# Shaping a helical minibinder against EthD

A glutamate stands out at the chosen site on EthD, a protein from Hyphomicrobiales named for ethyl tert-butyl ether degradation. Its charge lies beside a helical patch of largely nonpolar side chains, which a 94-residue minibinder was designed to cover. All structures and binding outcomes described here came from computation rather than experiment.

Target sequence: MIVRTAFFEGVVRPGNEAAFESLLEDTLIPLWRQFPGAEDVSVLRPTVMDDGAPTYALVLATRYPDLATMDRALSSDIREATREPSNILKSLFDGRVFHVTFNGDDLLAKAG

Starting binder sequence: HVDEAFLFRLLREAFRLLRQLLEEHAQGGGNAQLQELIEATLRAIRGIMRRLQRYRRRRRRGGHRRHGSEEEVRSLARAVAEVIEQYQEYKNSQ

Here is the predicted structure of the unmutated complex.
Amino acid sequence: MIVRTAFFEGVVRPGNEAAFESLLEDTLIPLWRQFPGAEDVSVLRPTVMDDGAPTYALVLATRYPDLATMDRALSSDIREATREPSNILKSLFDGRVFHVTFNGDDLLAKAG
Amino acid sequence: HVDEAFLFRLLREAFRLLRQLLEEHAQGGGNAQLQELIEATLRAIRGIMRRLQRYRRRRRRGGHRRHGSEEEVRSLARAVAEVIEQYQEYKNSQ
């Protein structure tokens, strides 16, 4: 299975916390729930971190059955609708956003 | 006719407007008129997204609320247009 993960590495700027949360909860999360072909969508917020780990404001993990399904989701109207609110979200925190696409195995799922 | 593509276009316009208002507000140092426009834009965005979600669910079941949905979408489009107009007036007065 394929997991595309967005890492929002950094911290929300002081004073921007309400705007960041409002944009996230009221606009982005509802759109992220609707990614075409996604089998799971997780919004991850750090709670406990090892020494030396980067600080993350947020991590978004989206699971797809294959790369072709992911590519169709990335070309969708839902994906296009996330562009501007994502740009706004980036402007509210000090850091960077990067993506990693993983090819993974679900160790608890029953194999075919 | 109101369809899913129109709702996505309206949503994109509303988010673009929100970005412009937030950028202007950051430069203007706490302007109450800009804050009101930001809040109105966020309300419109929430309404558009709720309507879009209902539209997508109805494609699975068949809808019974076509009349109310057209009026609701016109109201949302008017709300976005009003914020655009008021923002233009704000900019012309600066």
């Amino acid at each position: 299975m394929i997991v595309r993960t967005a890492f929002f590495e950094g911290v929300v700027r002081p004073g921007n916390e309400a705007a960041f949360e409002s944009l996230l909860e009221d606009t982005l999360i509802p759109l992220w729930r609707q990614f075409p072909g996604a089998e799971d969508v997780s919004v991850l917020r750090p709670t406990v971190m090892d020494d030396g780990a980067p600080t993350y404001a947020l991590v978004l993990a989206t699971r797809y059955p294959d790369l072709a399904t992911m590519d169709r989701a990335l070309s969708s109207d839902i994906r296009e609708a996330t562009r501007e609110p994502s740009n706004i979200l980036k402007s509210l925190f000090d850091g960077r956003v990067f993506h990693v696409t993983f090819n993974g195995d679900d160790l608890l799922a029953k194999a075919g | 006719h109101v369809d899913e593509a129109f709702l996505f276009r309206l949503l994109r316009e509303a988010f673009r407007l929100l970005r412009q208002l937030l950028e202007e507000h950051a430069q203007g140092g706490g302007n109450a008129q800009l804050q009101e426009l930001i809040e109105a834009t966020l309300r419109a965005i929430r309404g558009i997204m709720r309507r879009l979600q209902r539209y997508r669910r109805r494609r699975r079941r068949g809808g019974h609320r076509r009349h109310g949905s057209e009026e609701e979408v016109r109201s949302l489009a008017r709300a976005v247009a009003e914020v655009i107009e008021q923002y233009q007036e704000y900019k012309n007065s600066q």

In the starting model, the binder's first helix lay against the target's Glu84, Pro85 and Ile88, while its second crossed Asp26, Thr27, Pro30 and Gln34. Each step placed several replacements in the best design so far and was judged against it.

## The starting salt bridges and aromatic contacts

Step 1 introduced R19M and R46P. The binder's Arg19 had paired with the target's Glu84 and rested on Ile88, while Arg46 had paired with Asp26. The model indicated that the replacements likely diminished binding, and it could not place the variant reliably. Both salt bridges were forfeited, and proline may also have distorted the second helix.

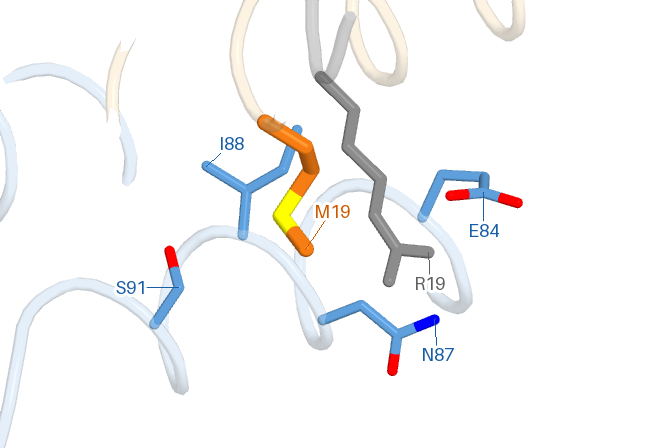
R19M near the target's Glu84 and Ile88, with the old side chain gray, the new one orange and target residues blue. In every panel, a dashed line is a polar contact in that particular model; some don't hold up in repeat predictions, and the text doesn't count them.

Step 2 combined F15I, R16N and L18I. The binder's Phe15 had covered the target's Thr27, Leu31 and Pro85, Arg16 had grazed Glu84, and Leu18 had met Ile88. The variant was predicted to bind more loosely, with no dependable pose. Isoleucine branches close to the backbone and may have fitted these helical positions poorly.

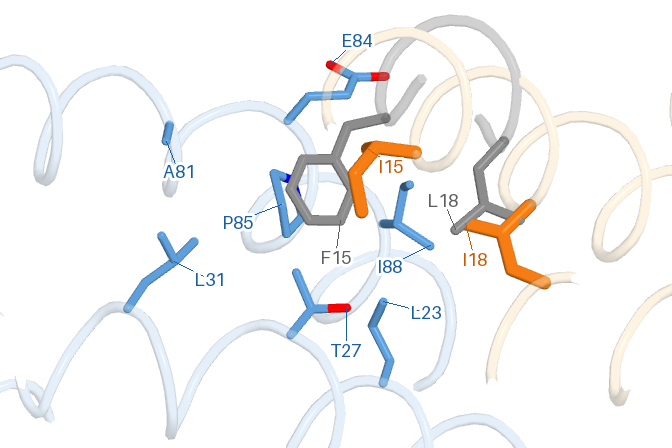
F15I and L18I with the target's Thr27, Leu31, Pro85 and Ile88.

Step 3 made F8R, F15N and I45L. Besides Phe15, this replaced the binder's Phe8, which lay on the target's Asp77, Ile78 and Ala81, and Ile45, which lay on Thr27. The change was computed to reduce affinity and left the pose uncertain. Exchanging two aromatic rings for polar groups probably removed useful nonpolar packing.

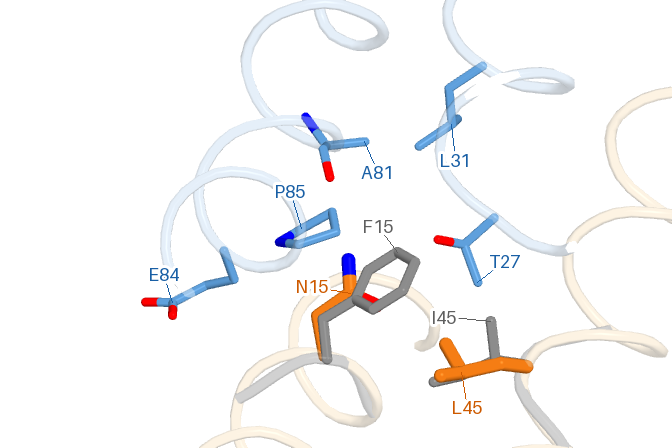
F15N and I45L, laid onto the earlier pose, near the target's Thr27, Leu31 and Pro85.

Step 4 tried F8W, L42H and R56T. Phe8 still lay by the target's Ala81, the binder's Leu42 brushed Ser22, and Arg56 hydrogen-bonded to Gln34. Together they shifted predicted binding unfavorably, and no clear arrangement emerged. Threonine was probably too short to reach Gln34, although the three effects could not be separated.

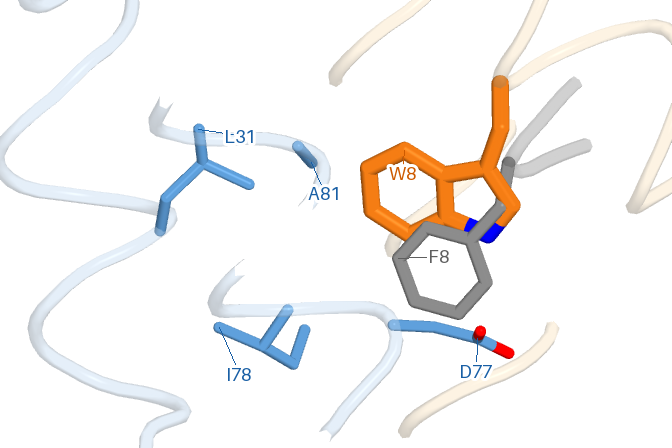
F8W beside the target's Leu31, Asp77, Ile78 and Ala81.

Step 5 applied F15V, R19Y and R56F, altering the binder's contacts with the target's Pro85, Glu84 and Gln34, respectively. These rendered the binder less potent in the model, which settled on no firm pose. Valine offered less packing surface, and neither new ring could supply an arginine's charge. The starting design therefore remained in place.

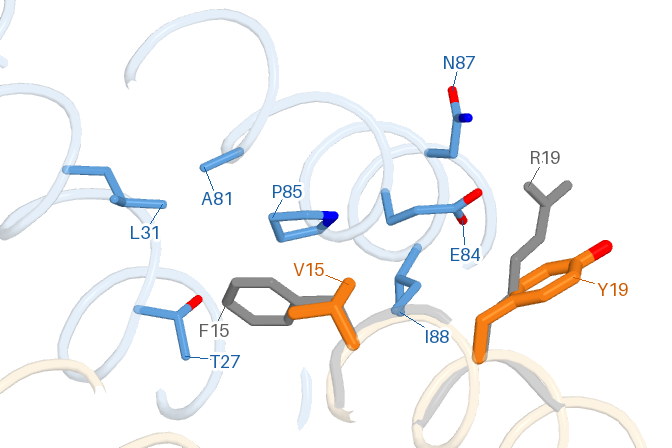
F15V and R19Y, laid onto the earlier pose, near the target's Glu84, Pro85 and Ile88.

## Around the target's Thr27 and Asp26

Step 6 paired F15L with I45L, replacing two binder residues that both pressed on the target's Thr27. The pair greatly boosted predicted affinity and became the best design so far. Leu15 now packed on the target's Glu84, Pro85 and Ile88, while Leu45 only skimmed Thr27. Elsewhere, the binder's Leu42 settled on Ala19 and Ser22 and Gln53 reached Pro30, although Phe8 left Asp77. The two leucines may have let the helices seat more snugly, but neither was tested alone.

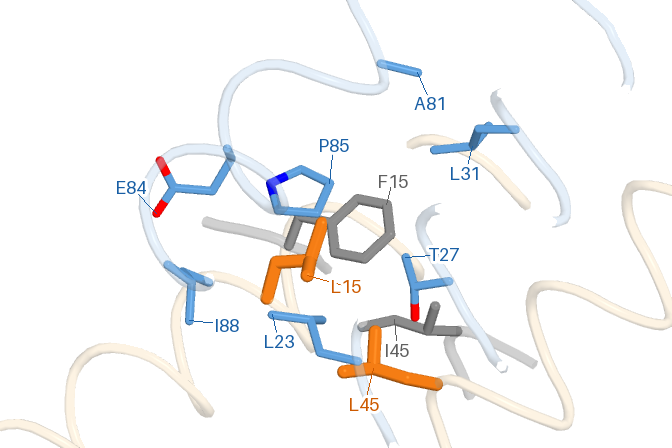
F15L and I45L among the target's Thr27, Glu84, Pro85 and Ile88.

Step 7 introduced R46K, R60A and I84T. Only the binder's Arg46 had a steady target contact, packing against Asp26 and forming a salt bridge with it. According to the model, the set likely enhanced binding, and it was carried forward. Lys46 kept the packing without the salt bridge, and the binder's Ala60 and Thr84 made no lasting contact. The contacts did not explain the gain.

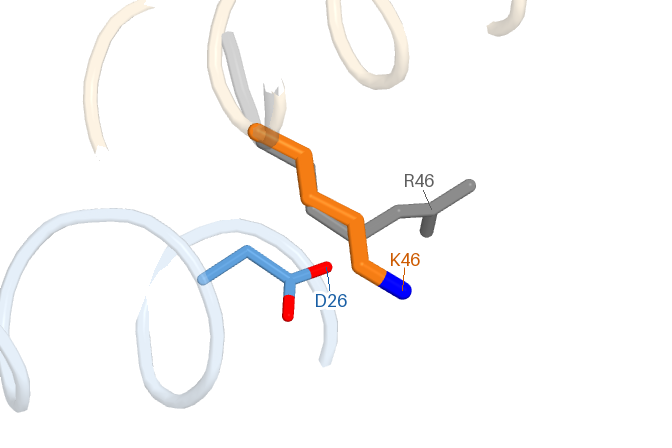
R46K beside the target's Asp26.

Step 8 made L45F and K46R, where the binder's Leu45 had grazed the target's Thr27 and Lys46 had rested on Asp26. This variant was expected to bind far more loosely and had no reliable pose. Since arginine had been accommodated at position 46 earlier, crowding by the ring at 45 was the likelier cause.

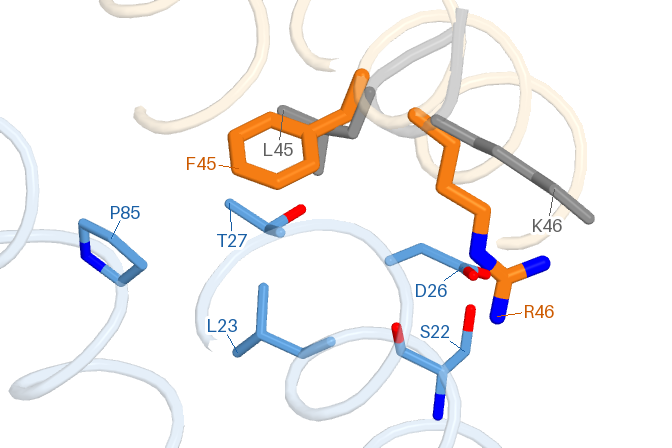
L45F and K46R, laid onto the earlier pose, near the target's Asp26 and Thr27.

## Along the target's Ala19, Ala81 and Pro85

Step 9 combined L15I, L42F and L45I. These binder leucines had met, respectively, the target's surface around Pro85, its Ala19 and Ser22, and the edge of Thr27. The change was computed to reduce affinity sharply, leaving the placement unresolved. Isoleucine at 15 again accompanied a loss, suggesting that shape mattered as well as hydrophobicity, though the other replacements may have contributed.

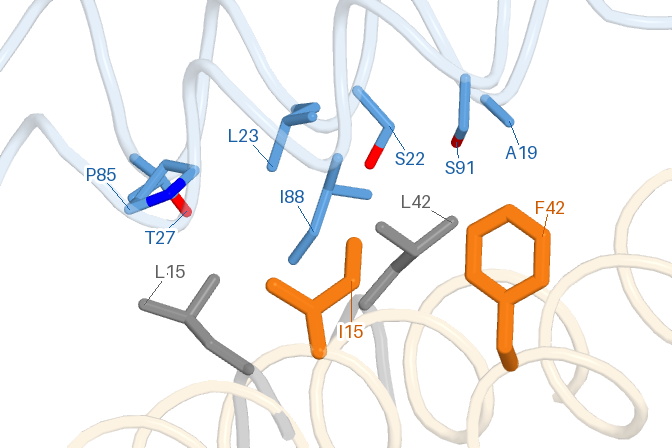
L15I and L42F with the target's Ala19, Ser22, Pro85 and Ile88.

Step 10 tried R12S, L15Y and L42F. The binder's Arg12 had no steady partner, while Leu15 and Leu42 lay on the target's Pro85 and Ala19 patches. Predicted binding shifted very unfavorably. Tyr15 touched the target's Thr27, Glu84 and Pro85 but not Ile88, Phe42 added Leu23, and Ser12 stayed clear. The binder's Phe8 regained Asp77 and Leu45 pressed on Thr27, but Leu18 lost Ile88 and Leu22 lost Leu92. The larger rings may have levered the first helix away from those nonpolar partners.

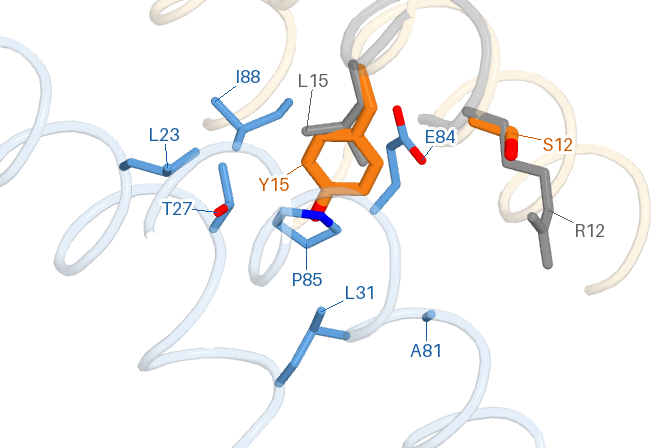
L15Y and R12S near the target's Thr27, Glu84, Pro85 and Ile88.

Step 11 applied F8Y, R12Y and K46H. The binder's Phe8 had packed on the target's Ala81 and Lys46 on Asp26, while Arg12 had been free. The replacements made the modelled binder much less potent, with no trustworthy pose. Losing two positive charges near an acidic surface was a possible cause, as was the hydroxyl added at position 8.

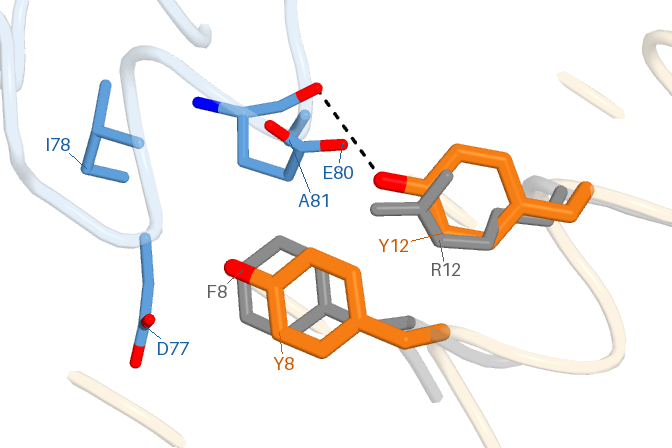
F8Y and R12Y beside the target's Asp77, Ile78, Glu80 and Ala81.

## The first helix, from the target's Leu92 to Ala81

Step 12 introduced R19N, L22R and R56D. The binder's Arg19 had held the target's Glu84 and Ile88, Leu22 had packed on Leu92, and Arg56 had bonded to Gln34 while touching Ile78. The set severely compromised predicted affinity, and the pose became uncertain. It removed a salt bridge, put charge at a nonpolar contact and shortened the side chain facing Gln34, any of which could have mattered.

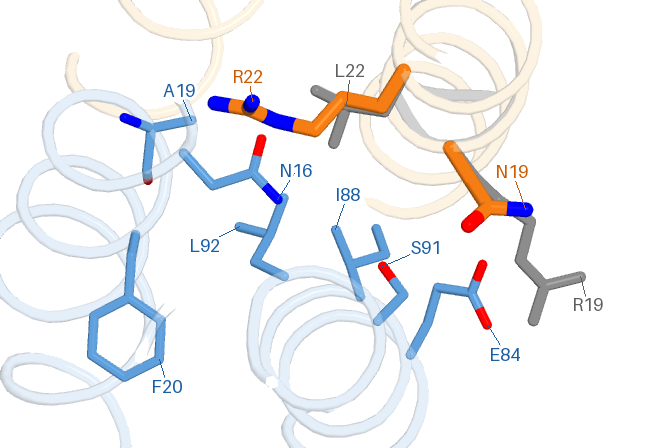
L22R and R19N, laid onto the earlier pose, near the target's Glu84, Ile88 and Leu92.

Step 13 made L11F, L22R and K46Y. The binder's Leu11 had brushed the target's Thr27, Leu22 had met Leu92, and Lys46 had met Asp26. The model suggested greatly diminished binding and offered no convincing placement. Arginine again seemed a poor partner for Leu92, although two new rings complicated that reading.

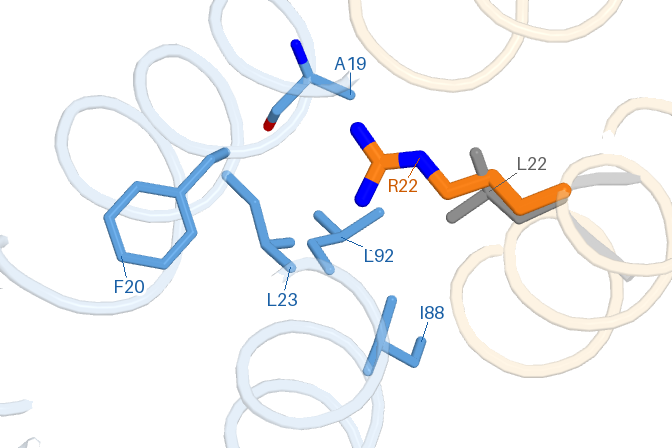
L22R, laid onto the earlier pose, near the target's Leu23, Ile88 and Leu92.

Step 14 paired L22I with L45A, at binder positions that packed on the target's Leu92 and grazed Thr27. The variant was predicted to bind far more loosely. Yet Ile22 still met Leu92 and Ala45 still grazed Thr27, so the contacts did not account for the loss. Altered shape at 22 or a cavity at 45 may have loosened the packing.

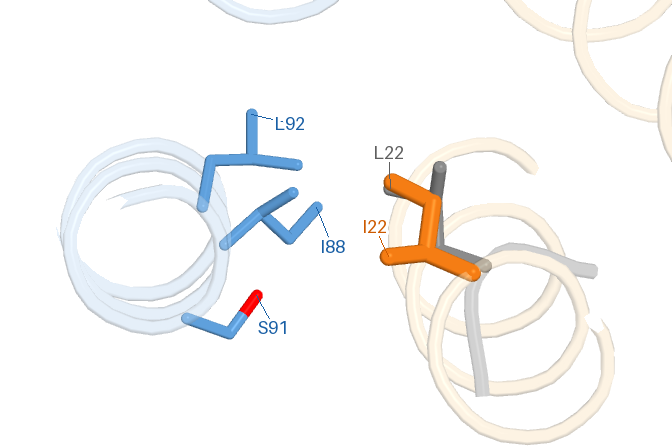
L22I beside the target's Ile88, Ser91 and Leu92.

Step 15 combined F6Y, F8W and Q27R. The binder's Phe8 had rested on the target's Ala81, whereas Phe6 and Gln27 had no steady contacts. The change was computed to enhance affinity and was retained. Trp8 spanned the target's Ala81 and Leu31, while the binder's Tyr6 and Arg27 stayed clear. Its Leu15 lost Glu84 and Arg56 lost Ile78. The broader ring plausibly helped, though it was not isolated. It had also appeared in step 4, where its companions or the different background may explain the loss.

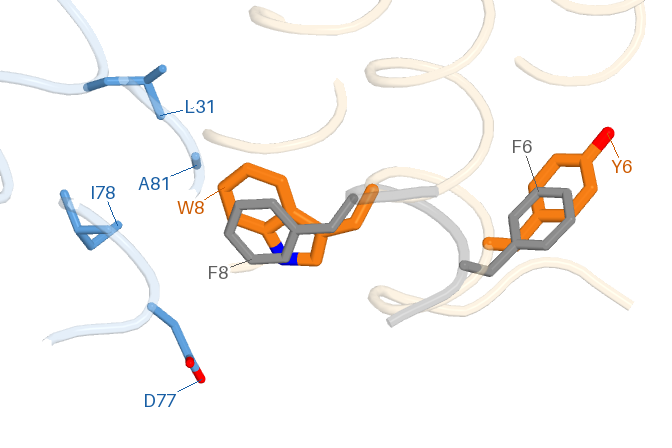
F8W and F6Y, shown with the target's Leu31, Ile78 and Ala81.

Step 16 tried L18F, R19K and L22N. The binder's Leu18 and Arg19 had shared the target's Ile88, Arg19 had also paired with Glu84, and Leu22 had covered Leu92. Predicted binding shifted strongly for the worse, with no secure pose. Lysine preserved the charge, but extra bulk at 18 and polarity at 22 may have disrupted the nonpolar fit.

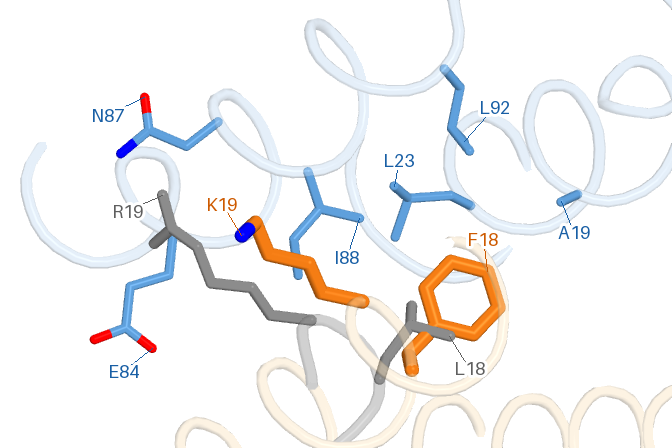
L18F and R19K near the target's Glu84, Ile88 and Leu92.

## What the site favors

The best design overall came from step 15 and carried F6Y, F8W, F15L, Q27R, I45L, R46K, R60A and I84T. It had a confidently modelled interface and was predicted to bind far better than the start.

Final binder sequence: HVDEAYLWRLLREALRLLRQLLEEHARGGGNAQLQELIEATLRALKGIMRRLQRYRRRRARGGHRRHGSEEEVRSLARAVAEVTEQYQEYKNSQ

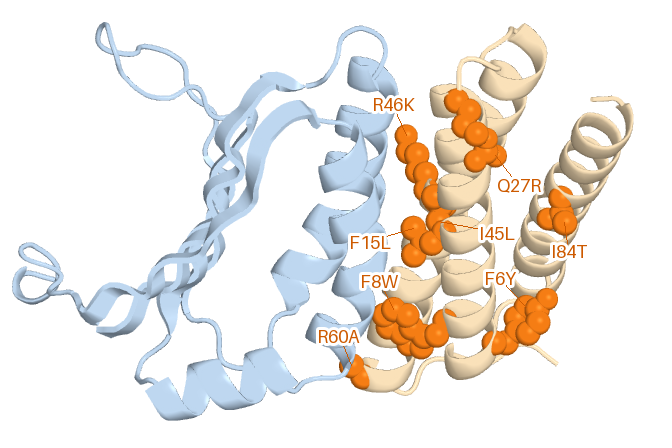
The final complex, with the target pale blue, the binder pale orange and side chains that differ from the start as orange spheres.

The predictions favored a nonpolar stripe on the binder's first helix: tryptophan at 8 over the target's Leu31 and Ala81, and leucines at 15, 18 and 22 along Pro85, Ile88 and Leu92. Beside it, the binder's Arg19 kept its salt bridge to Glu84.

On the second helix, they favored leucine at 42 against the target's Ala19 and Ser22, leucine at 45, and a long, positive side chain at 46 beside Asp26. The binder's Met49 covered Pro30 and Leu31, Gln53 also met Pro30, and Arg56 hydrogen-bonded to Gln34. Positions 49 and 53 were never varied.

Because replacements always came in groups, single-position preferences remained inferences. The predictions argued against giving up Arg19 or Arg56, placing polar residues at 15 or 22, and exchanging the interface leucines for rings, isoleucine or much smaller side chains.